The target is a fungal Cyanovirin-N domain-containing protein.

Target sequence: MSNYSQSAEAFELVDGHILRCNCRNMNGDYVPSELDLDTIIGNNDGQFAWGGQGWSQGAGNPNLEEGWRLTADLPGSDGGPRDRATIDLNEKIGNENGQLVYSG

Starting nanobody, numbered sequentially along its chain: QVKLQQSGGGLVQPGGSLRLSCAASESIGGMQYGGWYRQAPGNQRELVATIDSDGETAYADSVKGRFTISRDNAKNTVYLQMNNLEPGDTAVYYCNLIFRFGPYRRDAYWGQGTQVTVSS

In silico complex, binder last:
Amino acid sequence: MSNYSQSAEAFELVDGHILRCNCRNMNGDYVPSELDLDTIIGNNDGQFAWGGQGWSQGAGNPNLEEGWRLTADLPGSDGGPRDRATIDLNEKIGNENGQLVYSG
Amino acid sequence: QVKLQQSGGGLVQPGGSLRLSCAASESIGGMQYGGWYRQAPGNQRELVATIDSDGETAYADSVKGRFTISRDNAKNTVYLQMNNLEPGDTAVYYCNLIFRFGPYRRDAYWGQGTQVTVSS
């Protein structure tokens, strides 16, 4: 039941770390929902990590591409630069009756 | 981590009844949402019934008046009572429970699926 972007629209990354979109519910209506990605994604040596926390701390240029691809410049564990990181939010984020949910 | 165990499916004749159960490994008193989905071969999974934290229920048009979702917090179980079953109700049924872990985080847990077959 992941793949939230298949039943949602109006995607944005609020404050650089909160996923917001209008999600289709059981009645076919699109209703707003938010999920703070900092509660479910961390930074492991410059790469996004599901199940971690606080990926946005120290991140540069966060972006939400095509509504589902999160990208950012994440610092490595030594504080040094790494190649720009990417994660597919559809892997573990779904839409359940108009609500964004994490499936850890 | 919440774990869900489903039971109660099987083979039934048209017009018959079944009750599906979804037992949780932890208290369901704090769940934000409970739901039942079904998936027939060749179809997408569809939402059948929901119950929220206030006990308000909603149903797909195809099952209104025949199906009832309920919860028993003492037994940590969510139920789907299915009456007047039709061949079109044949599917694998999945329960889904959602728990809130803060204002901006909801975690979903899924049962393993239960086959319901209504003889043609």

All structures and binding effects described here are predicted by computation, and none is measured.

## Mutant 1

Problem: What does A108R, in the binder's CDR3, do to predicted binding?

Solution: Computed binding goes down sharply. Ala108 rests against target Val101 and forms a backbone hydrogen bond with target Tyr102. The arginine mutant cannot be placed reliably, so its contacts offer no explanation. The starting design remains the incumbent, the best so far.

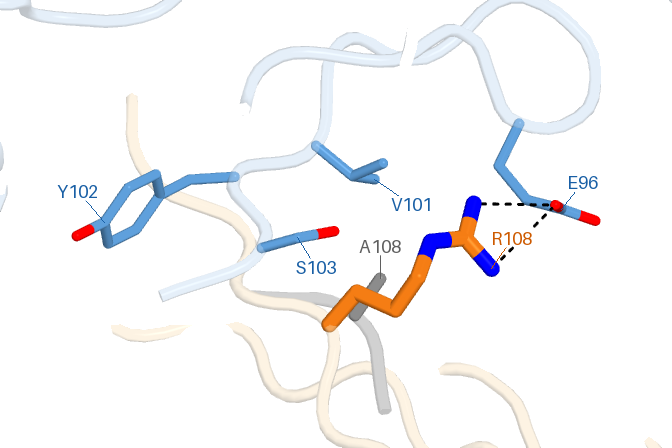
A108R near target Glu96, Val101, Tyr102 and Ser103, with the old side chain gray, the new one orange and target residues blue. Here and below, any dashes link polar atoms that lie close in one sampled model; a bond that most other predictions lack is treated as absent in the text.

## Mutant 2

Problem: How does the CDR3 pair N96R+R106Y fare?

Solution: Predicted affinity is lower, and the binding geometry is uncertain. Binder Asn96 only grazes target Glu96. Arg106 does much more, hydrogen-bonding to the target's Ser33 and the backbones of Glu34, Leu100 and Tyr102 while lying against Gln99 and Val101. Tyrosine probably cannot reproduce this network, but either change could be responsible.

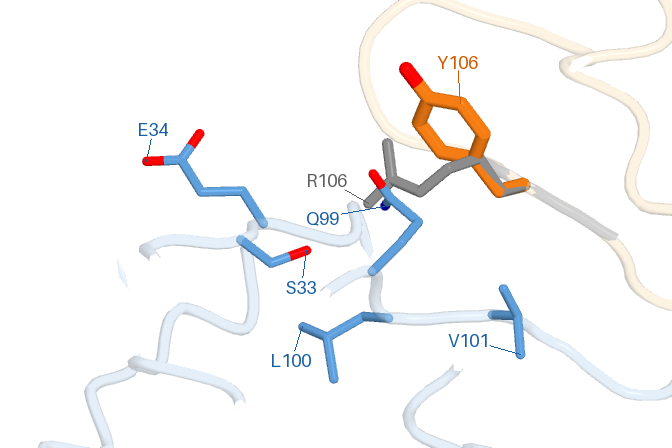
R106Y beside target Ser33, Glu34, Gln99, Leu100 and Val101.

## Mutant 3

Problem: What follows from D107S, which removes a negative charge from CDR3?

Solution: The calculation strongly disfavors it. Asp107 leans on target Tyr102, and the serine version has no dependable placement. That modest contact hardly explains the loss; the aspartate may also help shape its arginine-rich loop.

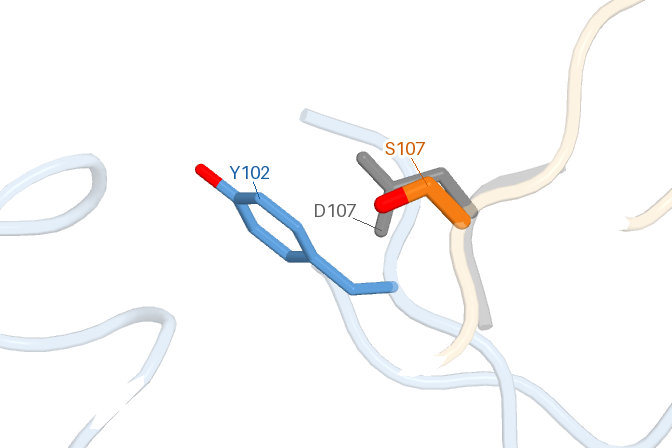
D107S beside target Tyr102.

## Mutant 4

Problem: How does R105Y, an aromatic substitution in CDR3, compare with the incumbent?

Solution: Predicted affinity is much lower, with no trustworthy complex. Arg105 hydrogen-bonds to the target's Thr39 backbone and lies against Thr39, Ile40 and Tyr102. A rigid ring probably cannot match arginine's combination of a flexible stalk and a hydrogen-donating tip.

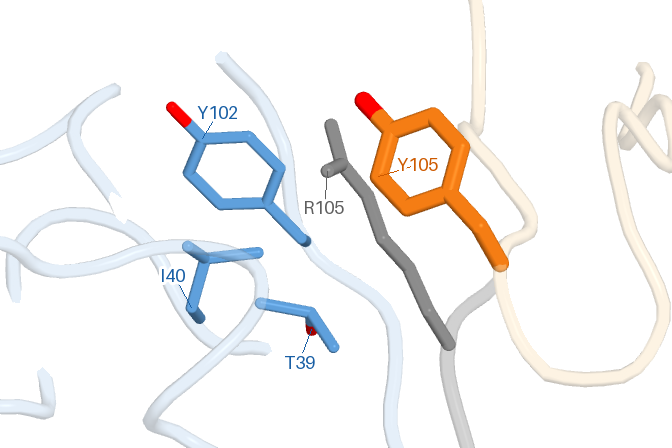
R105Y overlaid on the earlier design's pose, near target Thr39, Ile40 and Tyr102.

## Mutant 5

Problem: What is the effect of I98F, exchanging one hydrophobic CDR3 residue for another?

Solution: Computed binding goes down steeply. Ile98 nestles against target Glu96 and Val101, whereas the mutant's position is unresolved. Phenylalanine is larger and flatter, so shape may matter here as well as hydrophobicity.

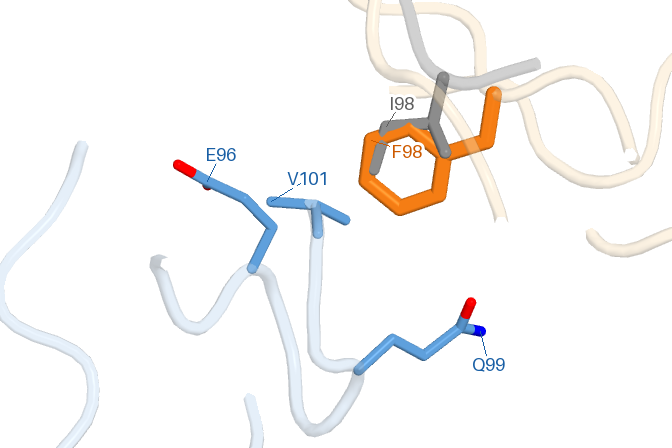
I98F near target Glu96, Gln99 and Val101.

## Mutant 6

Problem: What happens with Q32P, in CDR1?

Solution: Predicted affinity is higher, and this mutant becomes the incumbent. Gln32's hydrogen bond to target Gln99 disappears, and proline makes no lasting target contact. Elsewhere, binder Tyr33 gains a hydrogen bond to target Asn97, while binder Arg105 stops leaning on target Tyr102. The benefit seems indirect, perhaps because proline restricts CDR1 to a useful shape.

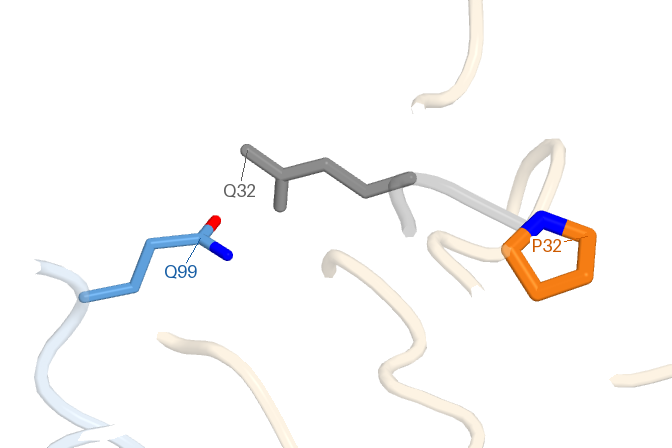
Q32P near target Gln99.

## Mutant 7

Problem: With Pro32 in place, how does R105L in CDR3 perform?

Solution: It is heavily disfavored by the calculation, which settles on no clear binding mode. The incumbent's Arg105 touches target Ile40 and hydrogen-bonds to the target's Thr39 backbone. Leucine could supply nonpolar contact but has no side-chain donor, suggesting that hydrophobic bulk alone is insufficient.

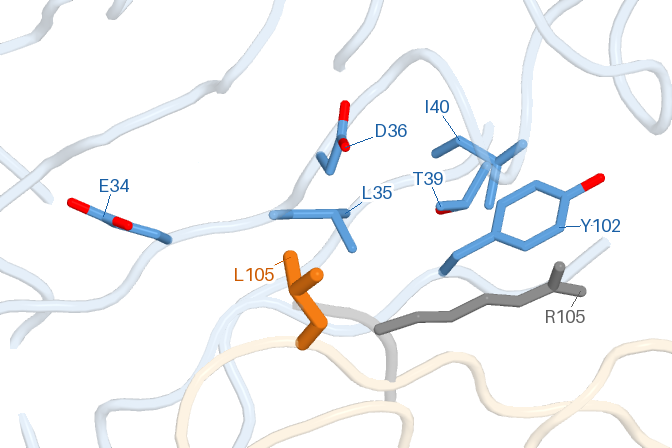
R105L near target Asp36, Thr39, Ile40 and Tyr102.

## Mutant 8

Problem: What results from R105G+R106K, replacing neighboring CDR3 arginines?

Solution: Predicted affinity is far lower, and the complex is poorly defined. Glycine has no side chain to reach target Thr39 and Ile40. Lysine keeps the charge at 106 but lacks the broad guanidinium group suited to bridging target Ser33, Glu34 and Leu100. Both losses are plausible, and their shares cannot be separated.

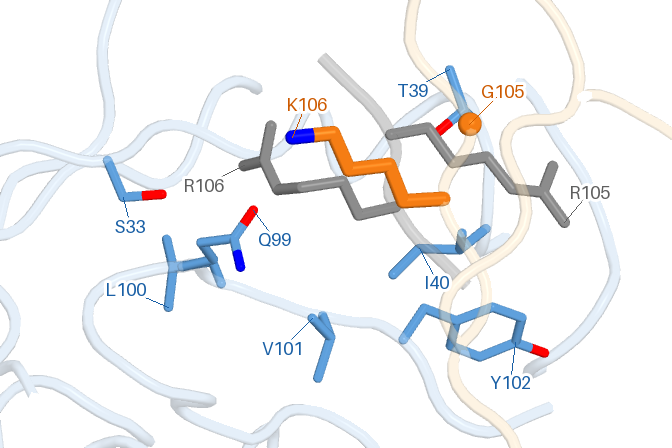
R105G+R106K overlaid on the earlier design's pose, near target Ser33, Thr39, Ile40, Leu100 and Tyr102.

## Mutant 9

Problem: How does the calculation treat A58I, in CDR2?

Solution: Computed binding goes down by a wide margin. Ala58 only brushes target Met26, and the mutant has no reliable placement. A branched side chain might crowd this edge of the interface, though the contacts do not establish a cause.

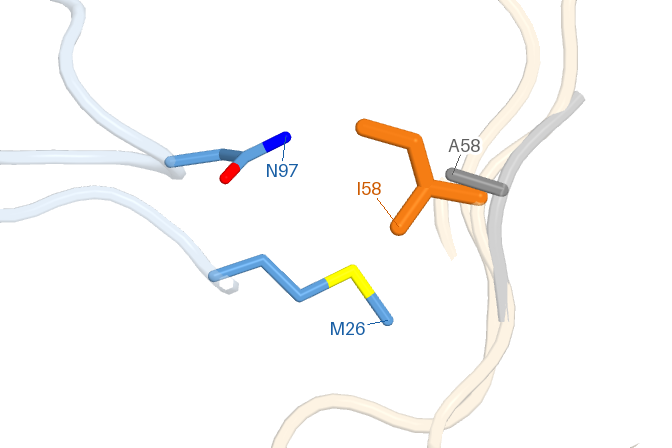
A58I overlaid on the earlier design's pose, near target Met26 and Asn97.

## Mutant 10

Problem: What comes of Y59F+R105T, spanning CDR2 and CDR3?

Solution: The pair is strongly disfavored by the calculation, leaving the geometry in doubt. Tyr59 scarcely meets target Met26, and phenylalanine removes only its hydroxyl. Threonine is probably too short to replace Arg105 at target Thr39 and Ile40. That fits the other substitutions at 105, although Y59F may contribute.

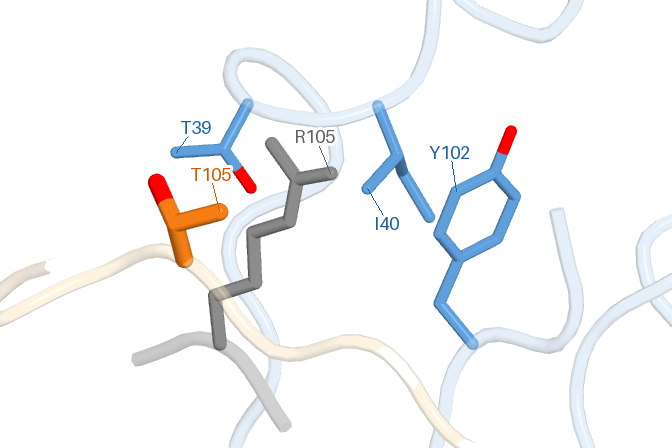
R105T overlaid on the earlier design's pose, near target Thr39, Ile40 and Tyr102.

## Mutant 11

Problem: How does Y33N+P103K, in CDR1 and CDR3 respectively, compare with the incumbent?

Solution: Computed binding goes up, and both changes are carried forward. Tyr33's hydrogen bond to target Asn97 gives way to a faint contact between Asn33 and target Gln99. Pro103 has no persistent target contact, while Lys103 just reaches target Glu34. Charge attraction or reduced bulk may help, but these light contacts do not reveal which change matters.

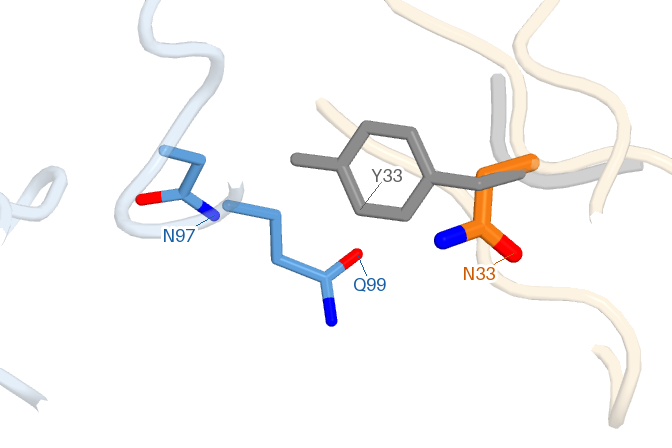
Y33N near target Asn97 and Gln99.

## Mutant 12

Problem: What does R106L in CDR3 do to the updated incumbent?

Solution: Predicted affinity is much lower, and no convincing complex emerges. Leucine might still cover target Val101, but its side chain cannot hydrogen-bond to target Ser33 or the Glu34 and Leu100 backbones. This lone change implicates Arg106 directly and suggests that its polar head is important.

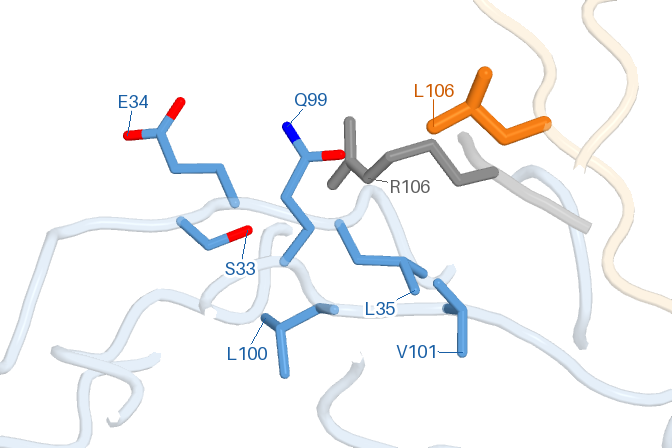
R106L overlaid on the earlier design's pose, near target Ser33, Glu34, Leu100 and Val101.

## Mutant 13

Problem: How does A108R in CDR3 fare in a binder carrying Q32P+Y33N+P103K?

Solution: The calculation favors it, making it the new incumbent. Arg108 preserves alanine's contact with target Val101 and backbone bond with target Tyr102, and adds a hydrogen bond to target Ser103. Binder Tyr37 and Thr50 now press against target Glu96, while binder Trp110 loses that contact. Arginine's reach plausibly helps, but the opposite result in mutant 1 shows that its value depends on the surrounding sequence.

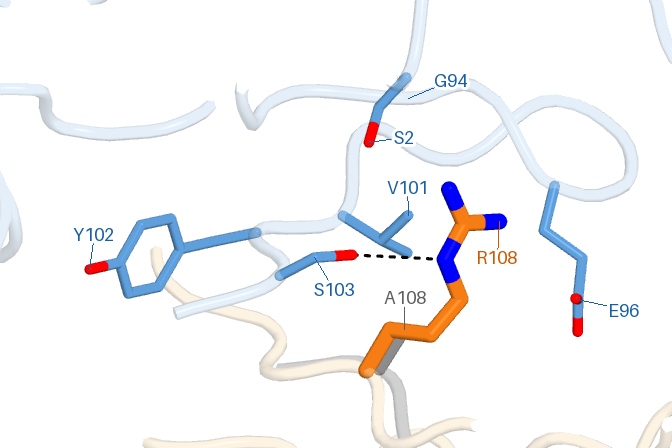
A108R near target Glu96, Val101, Tyr102 and Ser103.

## Mutant 14

Problem: What is the effect of N33Y, restoring the original CDR1 residue?

Solution: Computed binding goes down markedly. Asn33 merely skims target Gln99, whereas tyrosine lies against target Glu96 and Asn97 and hydrogen-bonds to the latter. However, binder Thr50 loses its contact with target Glu96. The ring may disturb a better arrangement, so extra local contacts need not improve a design.

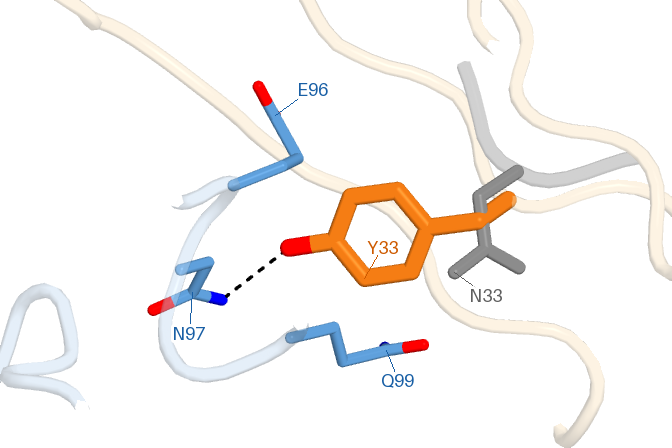
N33Y near target Glu96, Asn97 and Gln99.

## Mutant 15

Problem: What follows from I98K, which adds a positive charge to CDR3?

Solution: Predicted affinity is far lower. Lysine retains isoleucine's contacts with target Glu96 and Val101 and even forms a salt bridge with Glu96. Meanwhile, binder Arg106 loses its hydrogen bonds to target Ser33 and the Glu34 and Leu100 backbones. That loss seems to outweigh the ion pair. Together with I98F, this suggests that isoleucine's compact shape suits the site.

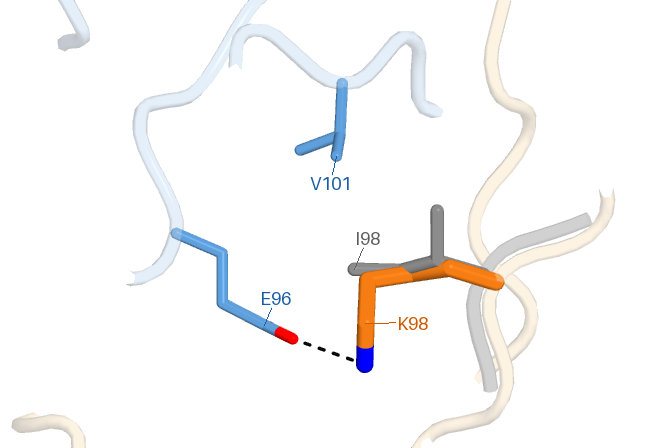
I98K beside target Glu96 and Val101.

## Mutant 16

Problem: How does N96L, at the base of CDR3, perform?

Solution: The calculation strongly disfavors this change. Binder Asn96 hydrogen-bonds to target Glu96 in the current incumbent. Leucine only grazes that glutamate, and binder Thr50 also stops resting against it. A nonpolar side chain probably leaves the carboxylate short of a partner.

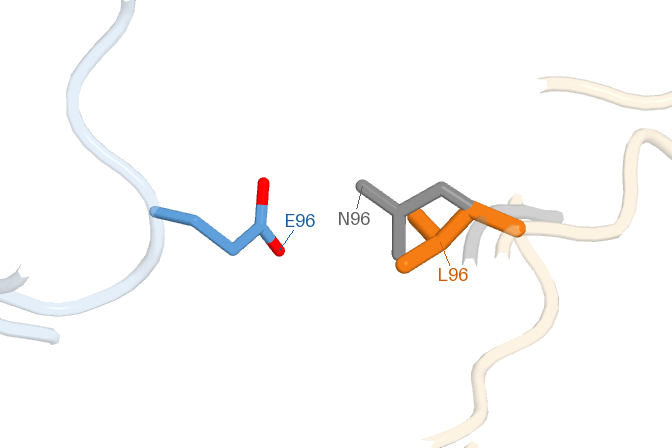
N96L beside target Glu96.

## Mutant 17

Problem: What happens when G34I adds a side chain in CDR1?

Solution: Computed binding goes down greatly. Gly34 lightly touches target Glu96, but isoleucine makes no sustained target contact, and binder Thr50 loses its own contact with that glutamate. The added bulk may rearrange the binder's surface.

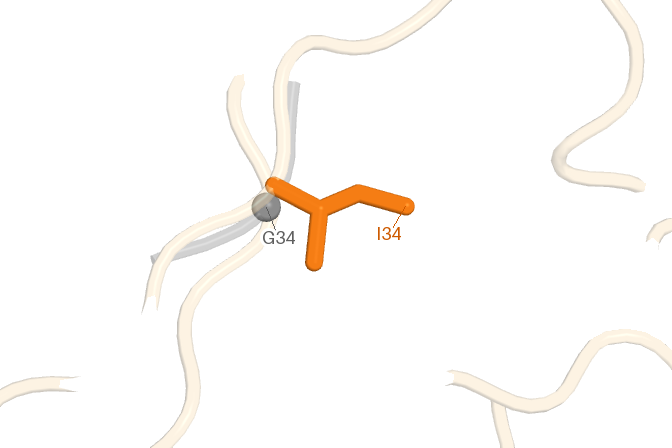
G34I, with no target residue close enough to be drawn.

## Mutant 18

Problem: How does G35D+Y104H, in CDR1 and CDR3, fare?

Solution: Predicted affinity is much lower, and the binding mode is uncertain. Gly35 has no regular target contact. Tyr104 lies across target Ile18, Glu34 and Asp36, with a backbone hydrogen bond to Asp36. Histidine may cover this patch less well, or aspartate may disrupt the binder itself; neither change is tested alone.

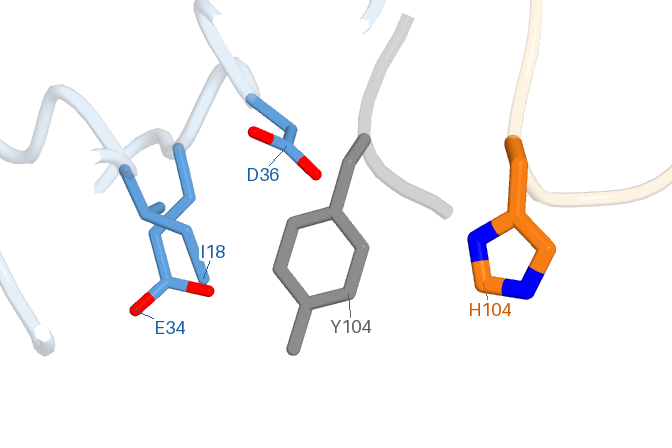
Y104H overlaid on the earlier design's pose, near target Ile18, Glu34 and Asp36.

## The final design and the target's preferences

The best design is mutant 13, carrying Q32P+Y33N+P103K+A108R. Its predicted affinity is much higher than the starting nanobody's, and its interface is modelled with confidence.

Final sequence: QVKLQQSGGGLVQPGGSLRLSCAASESIGGMPNGGWYRQAPGNQRELVATIDSDGETAYADSVKGRFTISRDNAKNTVYLQMNNLEPGDTAVYYCNLIFRFGKYRRDRYWGQGTQVTVSS

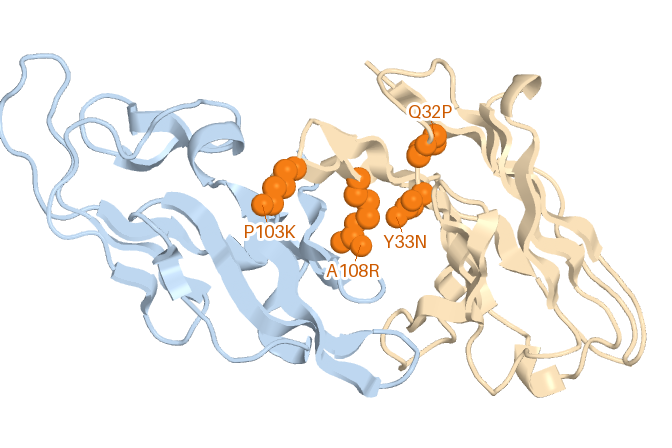
The final complex, with the target pale blue, the binder pale orange and side chains that differ from the start as orange spheres.

The predictions favor a CDR3 that pairs its backbone with target Asp36 and Tyr102 and presents long hydrogen-bond donors. Binder Arg105 reaches target Thr39 and Ile40, while binder Arg106 links target Ser33, Glu34 and Leu100. Binder Arg108 adds a bond to target Ser103, though it is favored only with the earlier changes present. The binder's Tyr104 covers target Ile18, Glu34 and Asp36, and its compact Ile98 fits against target Glu96 and Val101.

Around target Glu96, the predictions favor neutral polar partners: binder Tyr37, Thr50 and Asn96. Thr50 also hydrogen-bonds to target Asn97, and binder Leu47 rests on target Met26. In CDR1, proline is preferred to glutamine at 32, and asparagine to tyrosine at 33 in the final background.

The calculations argue against replacing binder Arg105, Arg106 or Asp107, adding bulk at 34 or 58, putting leucine at 96, or putting phenylalanine or lysine at 98. A new hydrogen bond or salt bridge can come with lower predicted affinity when established contacts are lost elsewhere.